# A helical minibinder against CutA

The starting design is a 76-residue minibinder that lays two helices against the divalent-cation tolerance protein CutA from unclassified Euryarchaeota. All structures and outcomes here are computed rather than measured.

Target sequence: MARQAHIRDLNHPYGDRLNPRKYTSRIMSVVKVTTTLPISWKEFEVGEWAHTFLTEGVVACVQIDKIRSMYYWESRANSEEEWRISITTDISILTQLIQSIESVHPYDTPQIIWSAVNSNENYSKWVKEAIK

Starting design: NLREQRRRDELDELRQEFKILREELRNLNEEIKELKEEGDSEENIEEVREAKREKMKDFRKYSKKIQKVKEKLAKQ

Modelled complex:
């Protein structure tokens, strides 16, 4: 039950003041998936690892950067470098992507986290077209 | 150029071996899932995990071979 003028006027929330329907993605088809790889791997090894997901057609984009991870473990503060792998894909292939990451991950229990995200319409269309 | 074609053929072969390796890793991972689902012992599950870790060493070996071929192609 949409009241176009009323909804715009009453629910003028931050960041969507002119047309809330223009910025709402009810499906939120774009998903960001993040995992890490050991810093002992060379950059070209990380690149080849990531390249295989592109050729399988399960990702639209992979971004690779070096990060510092800090956490408590065994009552000690730990700080170590890791490779962060940031993946953009479509929700329709997410399960297949996660299974593929698990299958080729060097850790026994890798961190694999994801979130559905909003994106501009043209970008989400591109992401959906990039997968098979 | 015969030299360039030979190197592209070599890269294609390495990429095919990479696909086979990934399939083998996937099968090992599925075996781990099946053993867990059947309530198998941690000892049996760990044996398959070790096999997967050994196979992951081959992944890094193939990555090096692919990189060397790519470097030769970039110099042409």

Binder helix 1 runs from the target's Glu48 and His51 past Thr52 to Ser103 and Val104. Helix 2 sets Met56 and Phe59 against a hydrophobic patch formed by target Trp41, Trp49, Val104 and Pro106. Around this patch, the binder's arginines and lysines pair with acidic target residues. Each candidate is made from and compared with the working design, the best sequence so far.

## The hydrophobic patch and its borders

The first candidate has isoleucine in place of Arg22, which touches target Thr52 and Val104, hydrogen-bonds to Thr52 and Ser100, and forms a salt bridge with Glu56. The binder is predicted to be tighter than the starting design, and the edit is kept. Ile22 retains only the packing on Thr52 and Val104, suggesting that their methyl groups favor a compact hydrophobic partner.

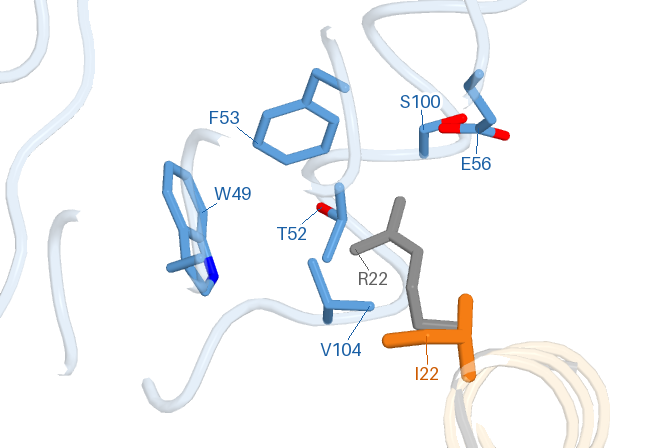
Isoleucine (orange) in place of Arg22 (gray), with target residues including Thr52, Glu56 and Val104 in blue. Only one of the repeated predictions is pictured each time, with dashes for its possible hydrogen bonds; the text goes by what most predictions agree on, which may be fewer bonds.

Next come valine in place of Phe59, which rests on target Trp41 and Trp49, and tyrosine in place of Arg60, which contacts Trp41, Glu45 and the Ser40 backbone. The predicted consequence is greatly weakened binding, and both edits are dropped. The binder cannot be placed reliably, so its new contacts are unknown. Losing aromatic packing and the Glu45 salt bridge together is a plausible cause.

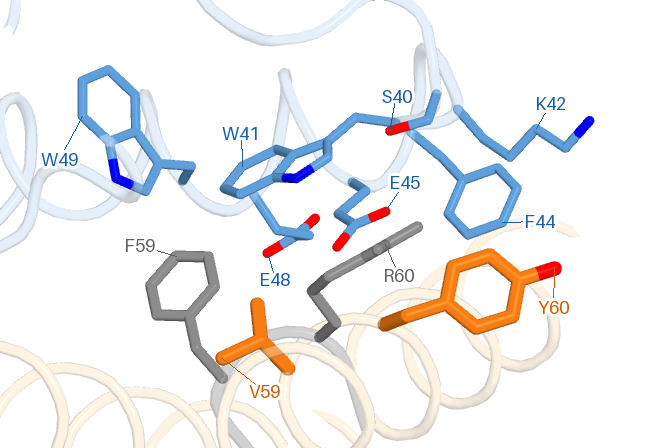
Valine and tyrosine in place of Phe59 and Arg60, with target Trp41, Glu45 and Trp49.

Tyrosine in place of Arg15, a salt-bridge partner of target Glu48, comes with histidine in place of Gln67, which touches target Phe44. Carrying both, the binder is predicted to bind better, and it becomes the working design. Tyr15 hydrogen-bonds to Glu48 and leans on target His51, while His67 stays on Phe44. The tyrosine's combination of ring and hydroxyl may help, though neither edit is tested alone.

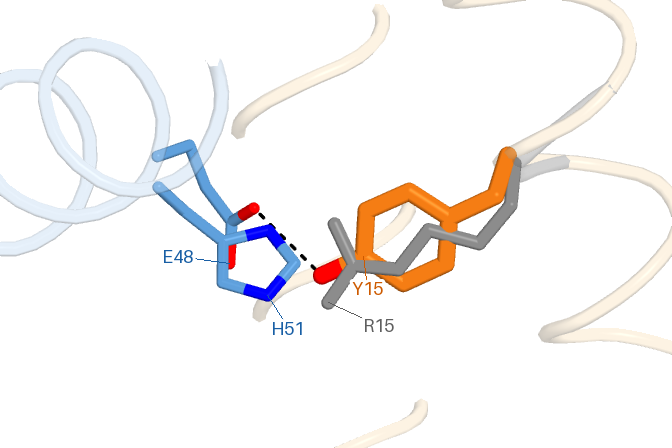
Tyrosine in place of Arg15, with target Glu48 and His51.

Another candidate has methionine in place of Ile22 and tyrosine in place of Leu25, two residues that share target Val104. With these edits, predicted affinity falls, so neither is kept. Met22 holds Val104 but loses target Thr52, and Tyr25 adds a hydrogen bond to the target's His105 backbone. Binder Lys52, Arg53 and Met56 each lose a contact, so the longer side chains may be disturbing helix 2.

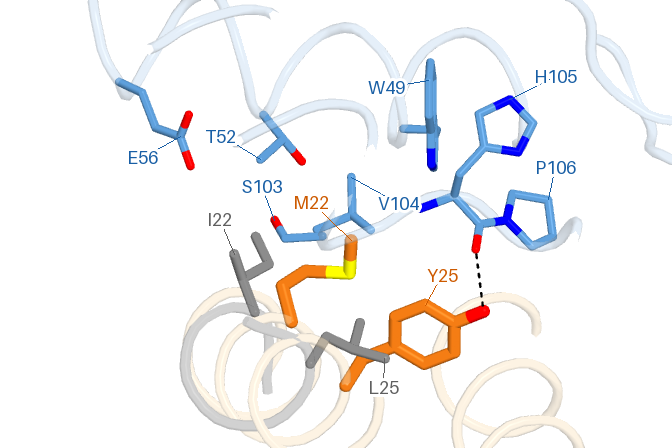
Methionine and tyrosine in place of Ile22 and Leu25, with target Thr52, Val104 and His105.

## Around target Glu48

Threonine goes in place of Ser63, which touches target Glu45 and Glu48, and phenylalanine in place of Ile66, which lies against Glu48. The computed outcome for binding is a steep decline, and the pair is discarded. Both new residues touch Glu48, but binder Tyr15 loses its hydrogen bond there and its contact with target His51. Added bulk may disrupt a close fit.

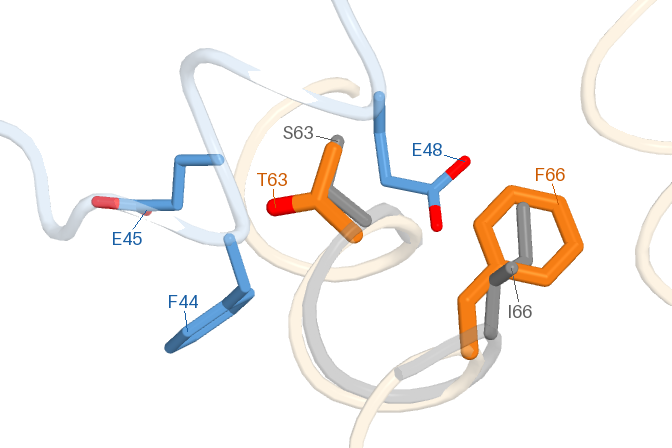
Threonine and phenylalanine in place of Ser63 and Ile66, with target Phe44, Glu45 and Glu48.

Lysine in place of Arg49, which touches target Asp108, is paired with leucine in place of Ile66, beside Glu48. Predicted affinity turns out lower, and the working design stands. Lys49 only grazes Asp108, and although Leu66 still meets Glu48, the Tyr15 hydrogen bond disappears again. Either loss could be responsible.

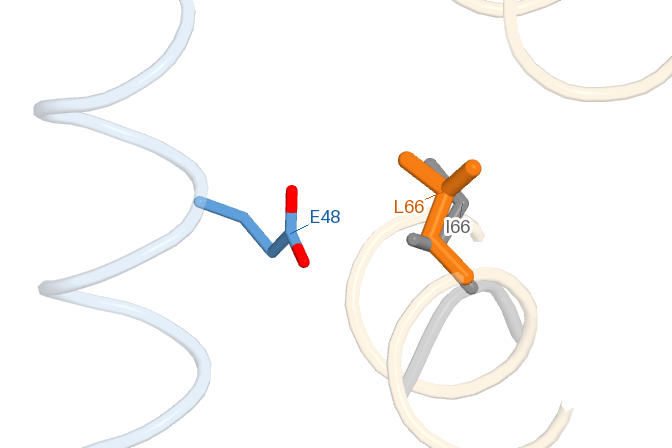
Leucine in place of Ile66, with target Glu48.

Lysine goes in place of Phe18, which by now only brushes target Glu48 and Thr52. The binder is predicted to be on par with the working design, and the edit is not kept. Lys18 forms a salt bridge with Glu48 and a hydrogen bond to its backbone. Binder Phe59 and Arg60 lose some packing, perhaps offsetting that gain.

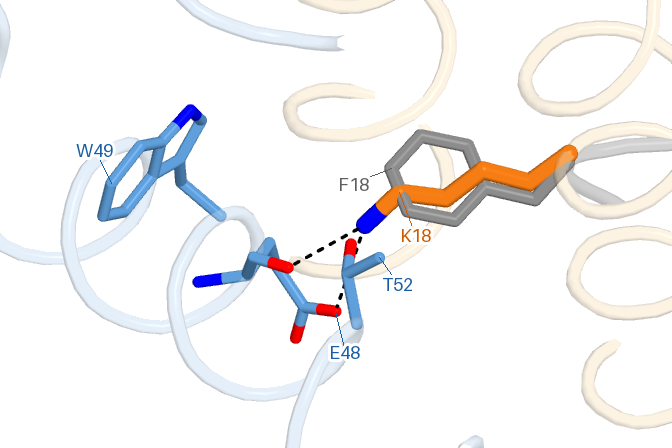
Lysine in place of Phe18, with target Glu48, Trp49 and Thr52.

## Target Glu45 and the stretch from Glu102 to Asp108

The next edit is threonine in place of Asn29, a neighbor of target Ser103. The expected consequence is preserved binding, and Asn29 stays. Thr29 touches target Glu102 as well as Ser103, but exchanging small polar residues seems to matter little here.

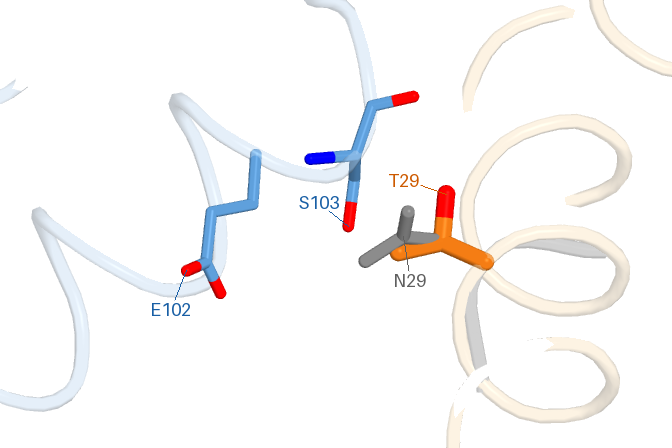
Threonine in place of Asn29, with target Glu102 and Ser103.

Aspartate in place of Arg60, which lies on target Trp41 and pairs with Glu45, comes with valine in place of Ile66, beside Glu48. Carrying these, the binder is predicted to bind far worse, and both are dropped. It shifts on the target: Asp60 hardly reaches Glu45, Val66 meets Phe44, and binder Tyr15 and Ile22 lose contacts. Charge repulsion from Glu45 probably contributes, as may the shorter residue at 66.

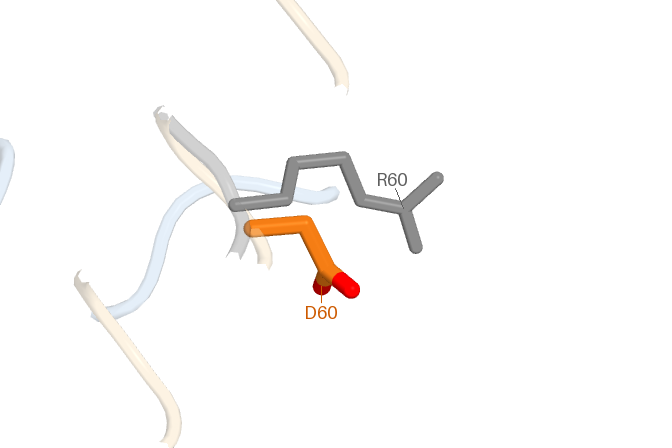
Aspartate in place of Arg60, with the old binder laid onto the new pose.

Phenylalanine goes in place of Leu25 and tyrosine in place of Asn29, which touch target Val104 and Ser103 respectively. With both rings in, modelled affinity holds, and the working design is unchanged. Phe25 stays on Val104 and Tyr29 adds a hydrogen bond to target Glu102, but binder Met56 loses Val104. The gains and losses may cancel.

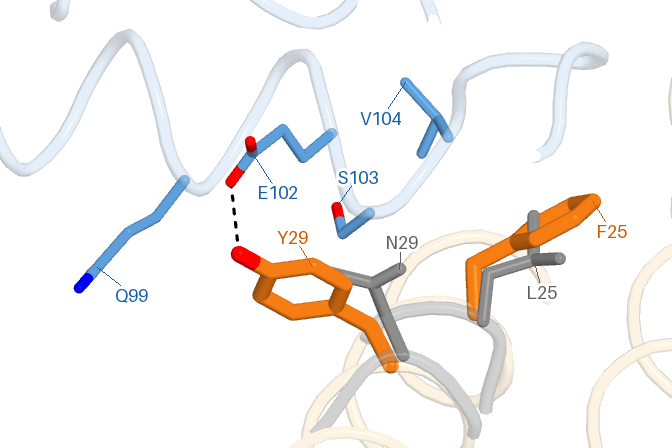
Phenylalanine and tyrosine in place of Leu25 and Asn29, with target Glu102, Ser103 and Val104.

Histidine is tried in place of Arg53, which forms a salt bridge with target Asp108. The predicted outcome for binding is essentially no change, so Arg53 remains. His53 hydrogen-bonds to the same aspartate, which apparently serves about as well as the charge pair.

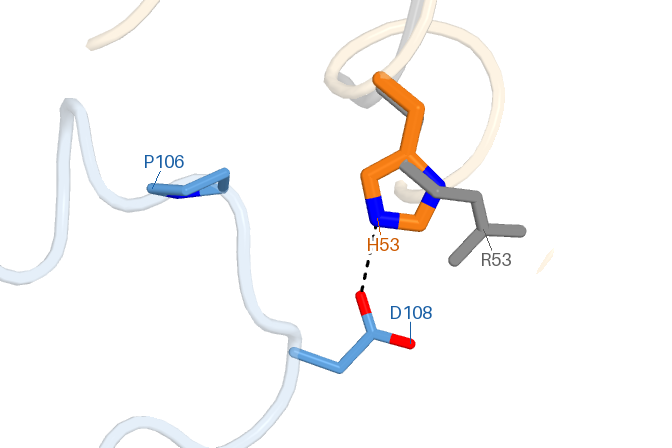
Histidine in place of Arg53, with target Pro106 and Asp108.

Serine goes in place of Leu25, which rests against target Val104. Computed affinity turns out about the same, and Leu25 is retained. Ser25 hydrogen-bonds to the target's Ser103 backbone, while some packing elsewhere is lost. A large hydrophobic side chain seems optional at this position.

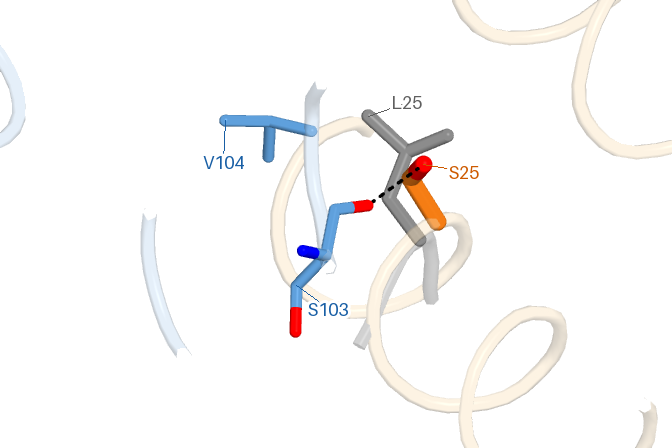
Serine in place of Leu25, with target Ser103 and Val104.

Alanine goes in place of Met56, which spans target Trp41, Val104 and Pro106. The binder is predicted to be far looser than the working design, so Met56 stays. Ala56 makes no lasting contact with the target. Its single methyl group probably leaves unfilled the hydrophobic space that methionine occupies.

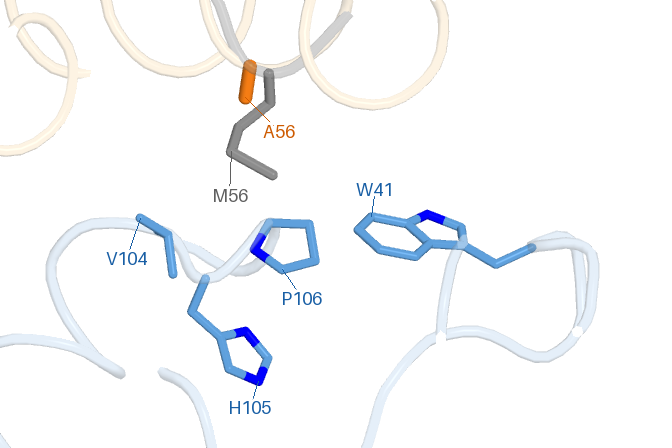
Alanine in place of Met56, with target Trp41, Val104 and Pro106.

## The target's acidic rim

Methionine in place of Arg26 is combined with asparagine in place of Arg53. In the working design, these arginines pair with target Glu56 and Asp108 respectively. The predicted consequence is weakened binding, and neither edit is kept. Met26 settles on target Ser103, while Asn53 only skims Pro106. Losing both links to acidic residues may explain the decline.

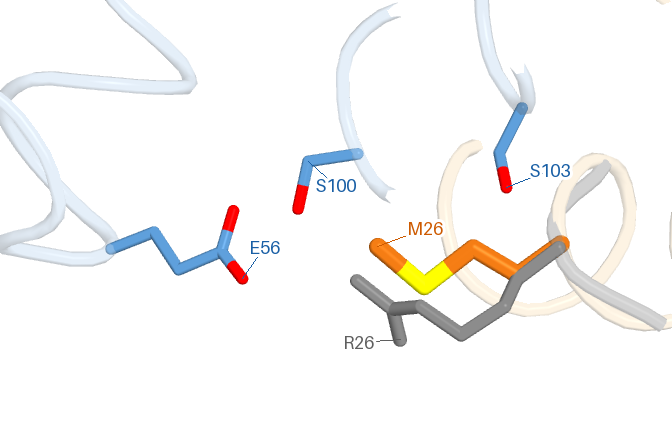
Methionine in place of Arg26, with target Glu56, Ser100 and Ser103.

Methionine in place of Arg26, the Glu56 partner, now comes with isoleucine in place of Lys33, which pairs with target Glu102. Carrying these, the binder is expected to bind like the working design, which stands. Met26 again meets Ser103, and Ile33 finds no stable partner. Both salt bridges look dispensable, making Asn53 the likelier cause of the previous decline.

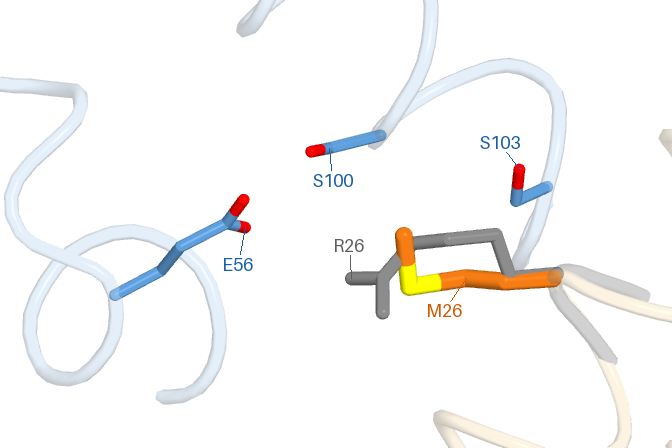
Methionine in place of Arg26 in this candidate, with target Glu56, Ser100 and Ser103.

Glutamine goes in place of Ile66, which lies along target Glu48. With this edit alone, predicted affinity falls sharply, and Ile66 is retained. Gln66 has no persistent target contact, binder Tyr15 loses its hold on Glu48 and His51, and Phe59 leaves target Trp41. Isoleucine's shape may keep Glu48 positioned for Tyr15, since that hydrogen bond vanishes in every candidate that alters position 66.

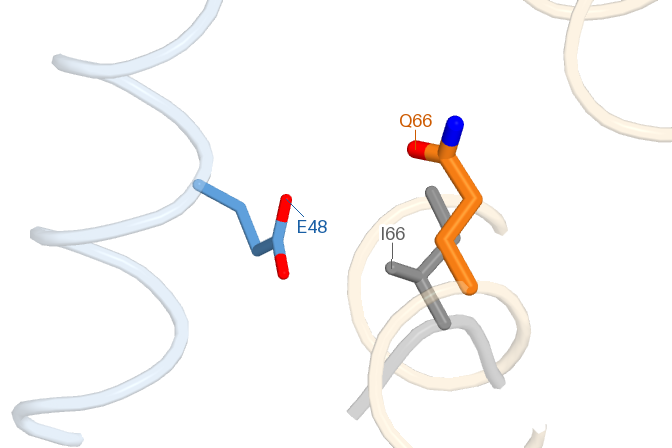
Glutamine in place of Ile66, with target Glu48.

Lysine in place of Arg26, which pairs with target Glu56, accompanies proline in place of Lys52, which hydrogen-bonds to the target's Glu102 backbone. The modelled outcome for binding is a decline, and both are dropped. Lys26 keeps the salt bridge, whereas Pro52 has no steady partner. Proline, which also tends to distort helices, is the likelier cause, though it is not tested alone.

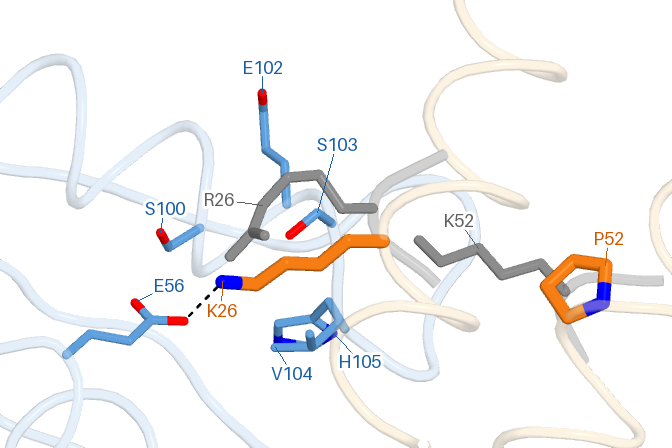
Lysine and proline in place of Arg26 and Lys52, with target Glu56, Glu102 and Ser103.

Methionine goes in place of Phe18, in faint contact with target Glu48 and Thr52, and alanine in place of Ser63, against Glu45 and Glu48. Predicted affinity turns out higher, and both edits are kept. Met18 makes no consistent target contact and Ala63 touches the same glutamates, so these contacts do not explain the gain. Both new residues favor helices, which might help.

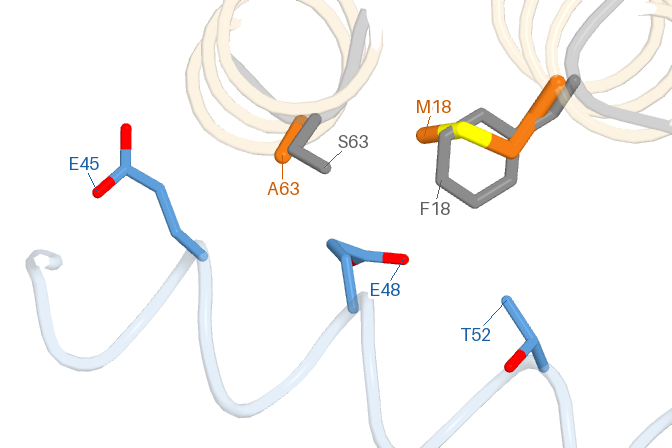
Methionine and alanine in place of Phe18 and Ser63, with target Glu45, Glu48 and Thr52.

## The whole interface

The best design overall carries Tyr15, Met18, Ile22, Ala63 and His67. It is predicted to bind far better than the starting design, with a confidently modelled interface.

Final design: NLREQRRRDELDELYQEMKILIEELRNLNEEIKELKEEGDSEENIEEVREAKREKMKDFRKYAKKIHKVKEKLAKQ

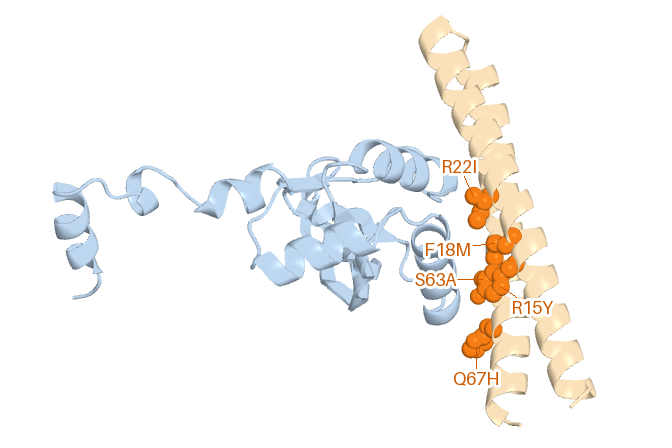
The final complex, with the target pale blue, the binder pale orange and side chains that differ from the start as orange spheres.

The predictions favor a hydrophobic center on the binder: a long side chain such as Met56 reaching target Trp41, Val104 and Pro106, and a compact Ile22 on Thr52 and Val104. Aromatic Phe59 on the target's tryptophans and positive Arg60 beside its Glu45 also appear important, although both are changed only in paired edits.

Around target Glu48, the favored arrangement is Tyr15 as a hydrogen-bond donor, isoleucine at 66 and a small residue at 63. Binder position 53 seems to need a side chain that can bond to target Asp108, such as arginine or histidine. Positions 25, 26, 29 and 33 are more tolerant.

The predictions argue against cutting Met56 down to alanine or replacing Ile66. Less certainly, they also disfavor an acidic residue at 60, added bulk at 63 and proline at 52.